Engineer: The target is ribonuclease Z from Enterobacteriaceae: MPRGADILVHEAVHVPSVAKLADSIGNGKTLAEAIASHHTTIEDVGKIAREAHVKKLVLSHLVPATVTDDVWQQEAMKNYQGPVIVGHDNMTINVP

The starting minibinder is: QLKKRKKLPATLKLLGPAKDDFDRRTFRELELTVNGKTFRFPAASSKSSKALFFDFADDRVTFQAPGKTPTTITIN

The predicted pose of the binder on its target:
Amino acid sequence: MPRGADILVHEAVHVPSVAKLADSIGNGKTLAEAIASHHTTIEDVGKIAREAHVKKLVLSHLVPATVTDDVWQQEAMKNYQGPVIVGHDNMTINVP
Amino acid sequence: QLKKRKKLPATLKLLGPAKDDFDRRTFRELELTVNGKTFRFPAASSKSSKALFFDFADDRVTFQAPGKTPTTITIN
């Protein structure tokens, strides 16, 4: 795994929110488990960013879309103390 | 080492579809713009690489998905 990279762009899932959404359609636990198996939990993304010593974390491909930016940041920051950018459509990030 | 002065400020743009896919914020591509040139990369997703690491030097950008060979692009 690269160490000390300037930017990590990572996909993420917020499992409680997926479970809530899946419950609204009558298959919550099974659907949520299936989705989580194909994605990385936001908690683990934070751990990956910390362990790789990246300078900035950018969250892209976020599941589900109903999770607010504050929640994504709070959950990532449980394990990662650097800057966290929550990706938005057509967002421009100055780099490095 | 000395920095090359050939590059302009760079931006990384998150290119997404016109609407969300399955209640998710989906970004299909990343677009790096530097010195009037653009380079496009697959965005991190469950269907491609879940992560992309970017490392910027004065005259190069290196990007890497875990388990894959790094790619280096020279910035003029």
């Amino acid at each position: 795994m690269p160490r000390g990279a300037d930017i990590l762009v990572h996909e993420a899932v917020h499992v409680p929110s997926v479970a809530k959404l899946a419950d609204s359609i009558g298959n919550g636990k099974t659907l949520a488990e299936a989705i989580a198996s194909h994605h990385t939990t936001i908690e683990d993304v934070g751990k990956i960013a910390r362990e790789a010593h990246v300078k900035k974390l950018v969250l892209s491909h976020l599941v589900p879309a109903t999770v607010t930016d504050d929640v994504w940041q709070q959950e990532a920051m449980k394990n990662y103390q650097g800057p966290v950018i929550v990706g938005h459509d057509n967002m421009t990030i100055n780099v490095p | 080492q000395l920095k090359k002065r050939k590059k302009l400020p760079a931006t990384l743009k998150l290119l997404g579809p016109a609407k969300d896919d399955f209640d998710r914020r989906t970004f299909r591509e990343l677009e790096l713009t530097v010195n009037g040139k653009t380079f496009r990369f697959p965005a991190a997703s469950s269907k491609s690489s879940k992560a992309l690491f970017f490392d910027f030097a004065d005259d190069r950008v290196t990007f890497q998905a875990p388990g894959k060979t790094p790619t280096t692009i020279t910035i003029n």

Analyst: Every structure and binding effect here is predicted by computation, not measured.

Engineer: What does A51P do in the binder?

Analyst: The design ranks level with the start, which remains the reference. Ala51, in a binder strand, rests against target His10. Proline keeps that contact and adds target Leu8, to no net benefit.

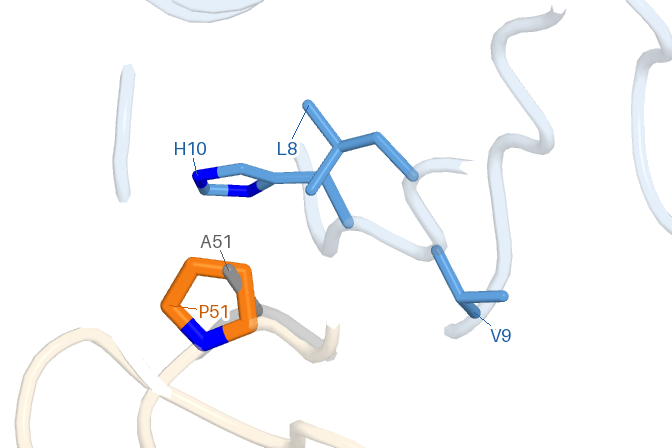
A51P near target Leu8, Val9 and His10, with the old side chain gray, the new one orange and target residues blue. Here and below, any dashes link polar atoms that lie close in one sampled model; the discussion ignores those that don't recur across predictions.

Engineer: And L30A?

Analyst: The predicted effect is neutral. Shortening this strand residue removes its hydrophobic contact with target Val9, so that contact seems dispensable.

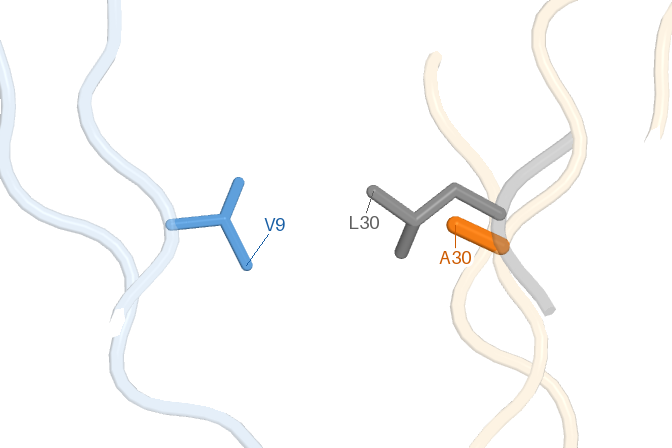
L30A beside target Val9.

Engineer: What about A10F/L12E/K50F/A51L?

Analyst: It is predicted to destabilize the complex. The pose shifts, and the binder strand holding residues 10, 12 and 14 loses its backbone hydrogen bonds to target Val95, Ile93, Asn90 and Met91. In a binder loop, Phe50 bonds to target Val9 instead of His10 and Glu11. The lost strand pairing is a plausible cause, but no single mutation can be blamed.

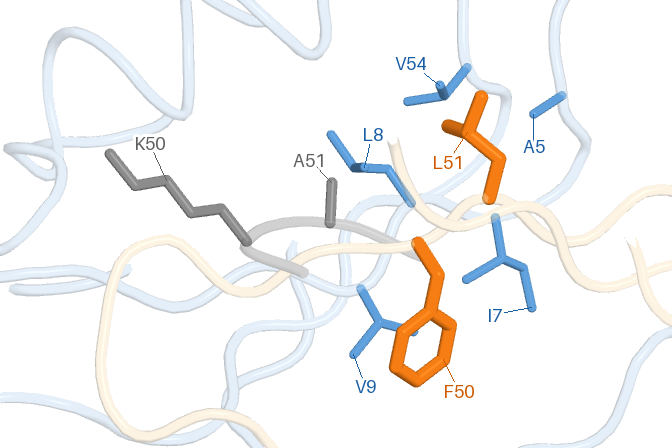
K50F/A51L with target Ala5, Ile7, Leu8, Val9 and Val54, the old binder laid onto the new pose.

Engineer: How does L15R fare?

Analyst: It comes out even in the prediction. This loop leucine only grazes target Asn90. Arginine could pair with target Asp89, but merely brushes both residues.

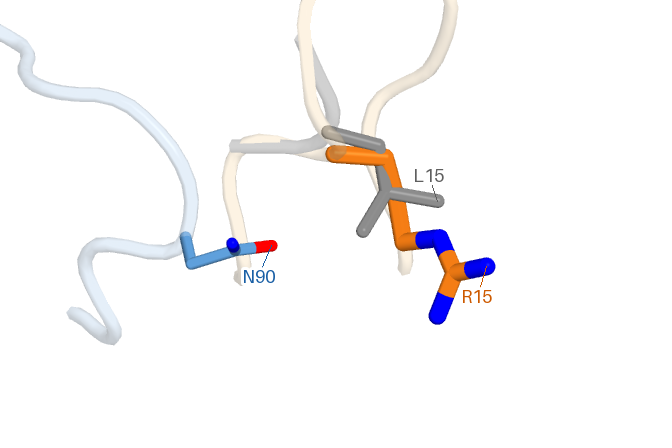
L15R beside target Asn90.

Engineer: And D20F/D23S/S45L/K50N?

Analyst: The ranking is essentially unchanged. Among these loop residues, Asn50 keeps the backbone bonds to target His10 and Glu11 and adds hydrogen bonds to Glu11 and Thr40. Phe20 reaches target Leu62 and Val63, while Ser23 and Leu45 lose hold of target Ala65 and His61, respectively. Gains and losses may cancel.

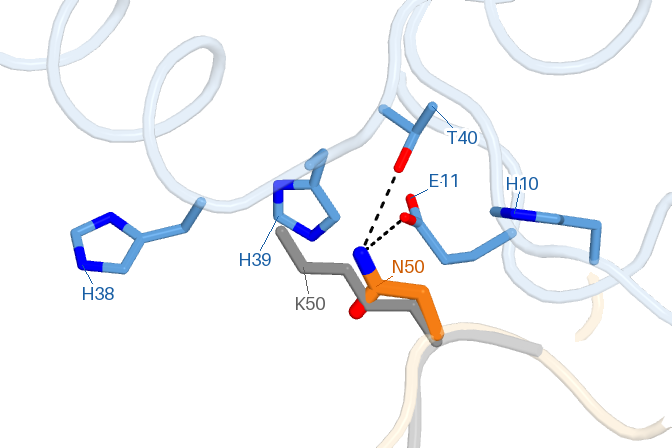
K50N among target His10, Glu11, His38, His39 and Thr40.

Engineer: What happens with R24N/A51S/F53W/F56E?

Analyst: This design falls behind in the prediction, and the pose shifts. Binder Phe56 lies against target Asp6, Ile7, Val95 and Pro96, but glutamate has no stable contact. Trp53 keeps target Pro2 and Ala5 but loses Met1, Leu8 and Val54, and Asn24 and Ser51 contribute little. A negative charge seems ill-suited to the greasy patch beside target Asp6, though F56E is not isolated.

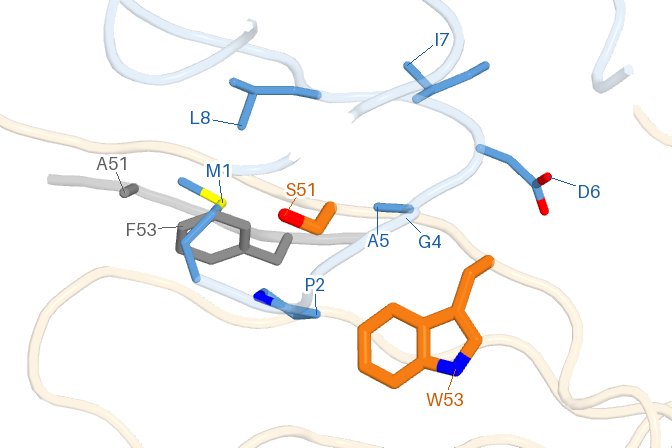
F53W/A51S near target Met1, Pro2, Ala5 and Leu8, the old binder laid onto the new pose.

Engineer: What about L12A/K13E/R24E/R25E?

Analyst: Predicted stability holds about steady. Binder Ala12 loses contact with target Val95 but keeps its backbone bond to Ile93, and Glu13 still meets target Asn90. The loop's charge reversals cost hydrogen bonds to target His61 and Leu62 and a salt bridge to Asp69. Binder Ala18 now bonds to His61 and Leu62, which may compensate.

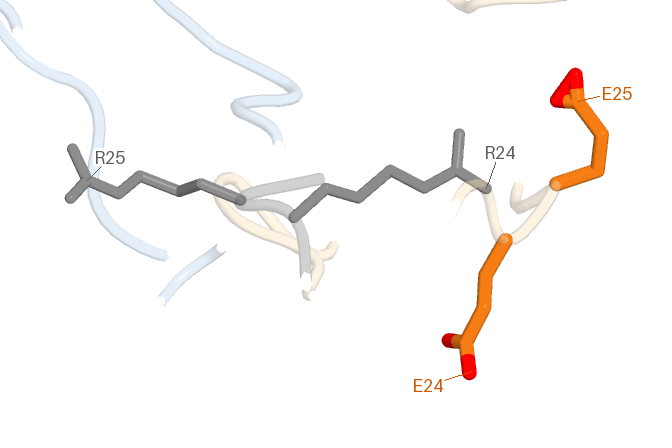
R25E/R24E, the old binder laid onto the new pose, with no target residue close enough to draw.

Engineer: And D23Y/S46L/K50Y/F53W?

Analyst: The predicted effect is negative. Binder Tyr23 keeps its backbone bond to target Ala65, but Leu46 loses target His39, and Tyr50 loses bonds to target His10 and His38. Trp53 drops target Met1 and Ala5 while reaching Ile48 and Ala52. Bulky residues may fit the loop around position 50 poorly, although the mutations cannot be separated.

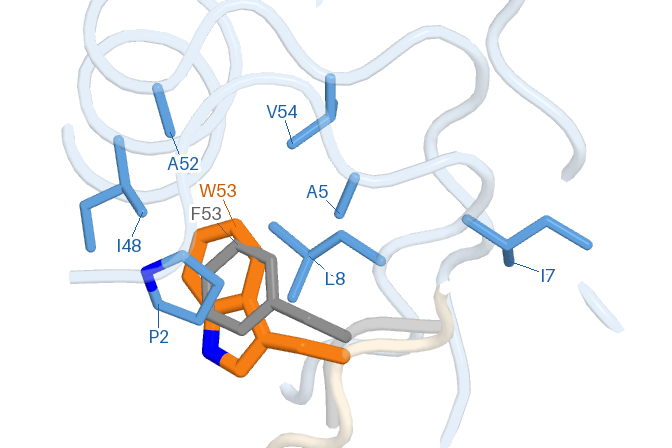
F53W among target Pro2, Ala5, Leu8, Ile48, Ala52 and Val54.

Engineer: What does R24I do?

Analyst: It ranks alongside the reference. Isoleucine cannot make arginine's hydrogen bond to target His61, but leans against both His61 and Val63. Nonpolar contact apparently serves this loop position equally well.

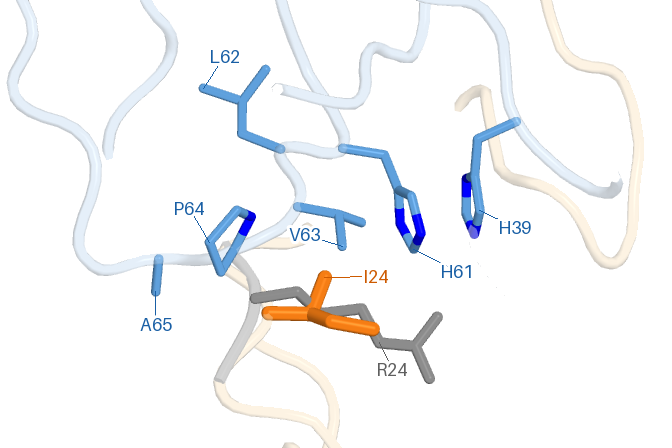
R24I near target His61, Leu62 and Val63.

Engineer: And K50P?

Analyst: It is predicted to stabilize the complex and becomes the reference. Proline keeps the backbone bonds to target His10 and Glu11, giving up lysine's packing against Glu11 and its bond to His38. Binder Lys47 now bonds to His38 instead. Proline's ring restricts the backbone, so it may hold this loop in a shape that suits the target.

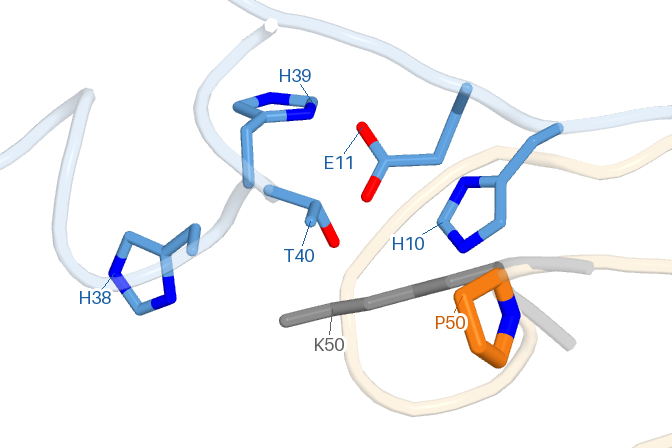
K50P near target His10, Glu11 and His38.

Engineer: With Pro50 in place, what about G16A?

Analyst: The prediction is a tie. Loop residue Gly16 only skims target Asp89 and Asn90, whereas alanine settles against Asp89 and makes a backbone bond to Asn90. Binder Phe22 meanwhile loses target Leu21, Leu31 and Ile35, perhaps offsetting that.

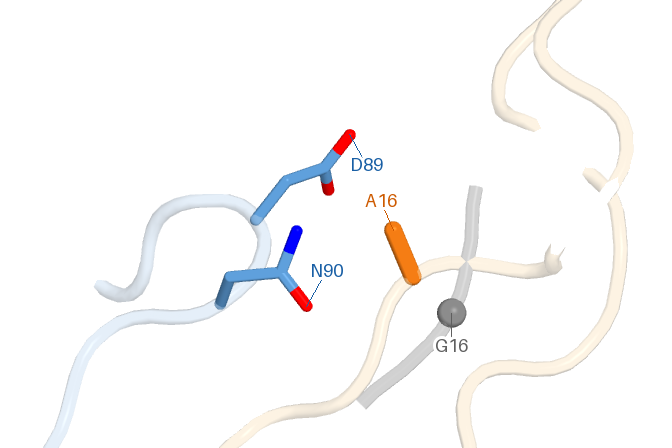
G16A beside target Asp89 and Asn90.

Engineer: How does L12P fare?

Analyst: It ranks lower. Binder Leu12 pairs with the backbone of target Ile93, and proline has no amide hydrogen to donate. That bond disappears, as does the one from binder Ala10 to target Val95, suggesting that proline disrupts the strand pairing.

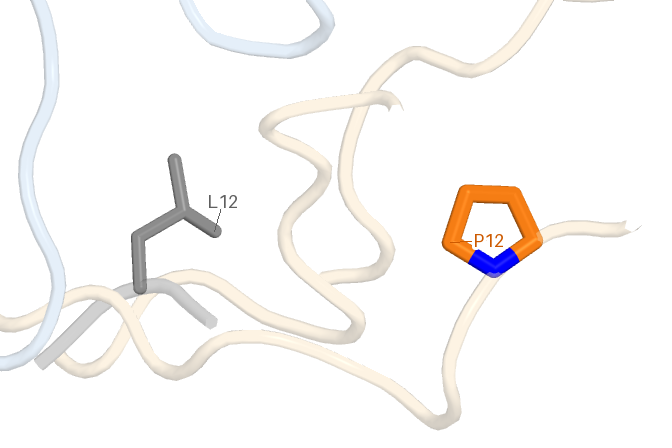
L12P, the old binder laid onto the new pose, with no target residue close enough to draw.

Engineer: And K7I/L12I/A18V/A44E?

Analyst: It comes out behind in the prediction. Binder Ile12 keeps the Ile93 bond and adds contact with target Ile7. In the loops, however, Ile7 of the binder loses target Pro96, Val18 loses the bond to target Asp89, and Glu44 gives up alanine's fit against target His10 and Glu11. Repulsion from Glu11 may contribute, but this is not isolated.

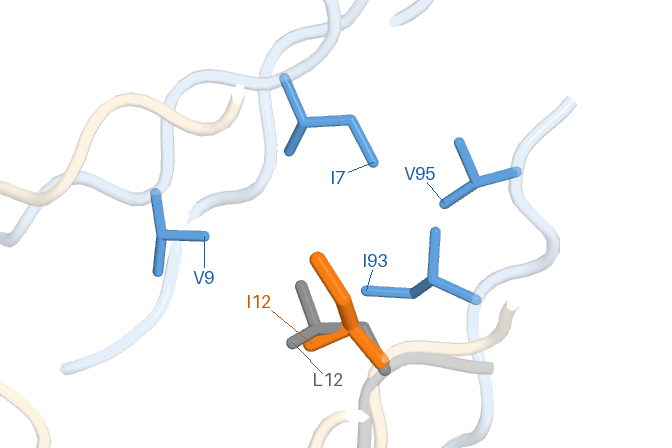
L12I among target Ile7, Val9, Ile93 and Val95.

Engineer: What about L30I?

Analyst: Its predicted effect is negligible. Isoleucine touches target Val9 just as leucine does. Together with the alanine result, this suggests a tolerant position.

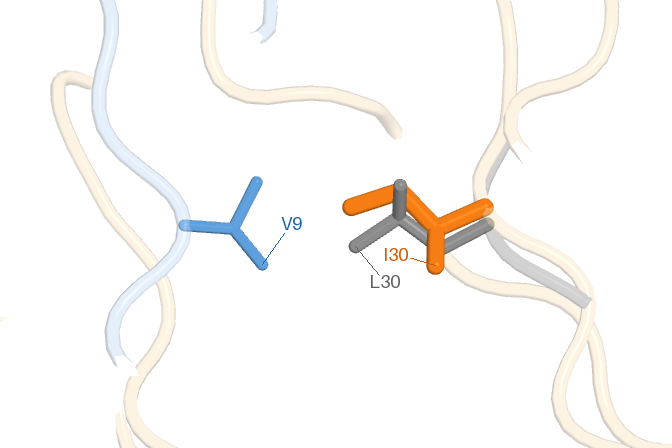
L30I beside target Val9.

Engineer: And F27Y/A51P/V61A/Q64E?

Analyst: It is predicted to destabilize the complex sharply. Binder Tyr27 adds hydrogen bonds to target Ser60 and Asp89, Glu64 trades target Pro2 for a salt bridge with Arg3, and position 61 stays off the interface. Yet Pro50 loses its bonds to target His10 and Glu11. A51P is neutral in the starting design, but consecutive prolines may strain this stretch. That is an inference, with the other mutations also present.

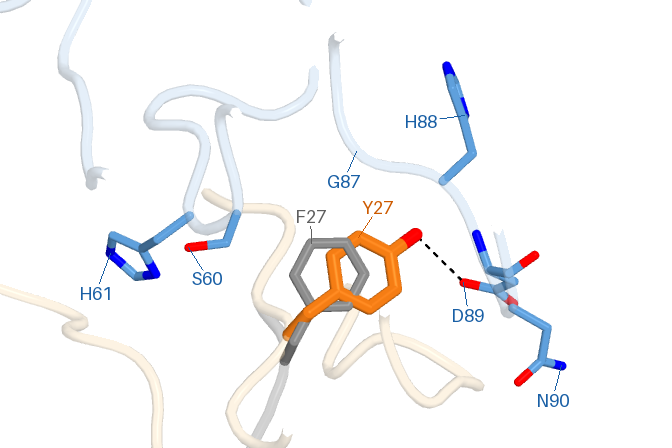
F27Y near target Ser60, Gly87, His88 and Asp89.

Engineer: What about G16A/A44P/F54I/F63Y?

Analyst: This design comes out ahead in the prediction and becomes the reference. Binder Ala16 again engages target Asp89 and Asn90, and loop residue Pro44 moves from target His10 and Glu11 to Val9. Ile54 loses phenylalanine's contact with Val9 but keeps the strand's backbone bonds to target Asp6 and Ile7. Position 63 has no lasting target contact either way. G16A alone is neutral, so the gain probably involves the others, though the contacts do not show which.

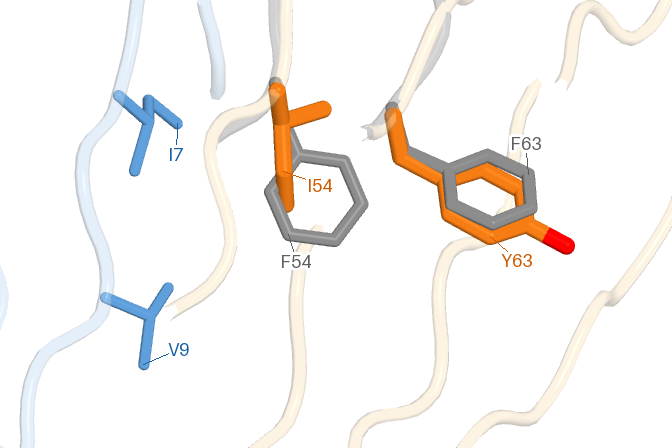
F54I/F63Y with target Ile7 and Val9.

Engineer: Which design is best overall?

Analyst: The one carrying K50P plus G16A/A44P/F54I/F63Y. It ranks far higher than the start, and its interface is predicted with confidence: QLKKRKKLPATLKLLAPAKDDFDRRTFRELELTVNGKTFRFPAPSSKSSPALFIDFADDRVTYQAPGKTPTTITIN

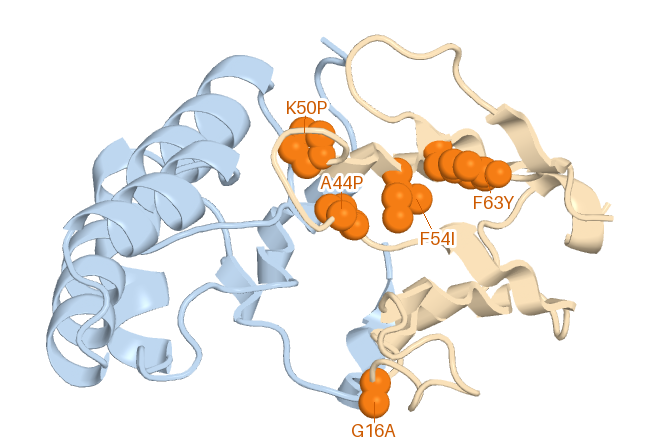
The final complex, with the target pale blue, the binder pale orange and side chains that differ from the start as orange spheres.

Engineer: What does this target want from a binder?

Analyst: The predictions favor backbone pairing along two target strands. Binder residues 10, 12 and 14 bond to target Val95, Ile93, Met91 and Asn90, while residues 52, 54 and 56 bond to target Val9, Ile7 and Asp6. Hydrophobic side chains accompany this pairing: Leu12 against target Val95, Leu14 against Val58 and Met91, Phe53 against Pro2, Ala5, Leu8 and Val54, and Phe56 against Ile7, Val95 and Pro96.

Proline is favored at binder position 50, with its backbone bonded to target His10 and Glu11. Ala16, Pro44, Ile54 and Tyr63 are supported only as a group, while positions 15, 24 and 30 tolerate the substitutions tried.

The clearest thing to avoid is proline at binder position 12. Aromatics at 50, tryptophan at 53, glutamate at 12, 44 or 56, and proline at 51 beside Pro50 are suspect, though each appears only in combination. Extra polar contacts do not appear to make up for lost backbone pairing.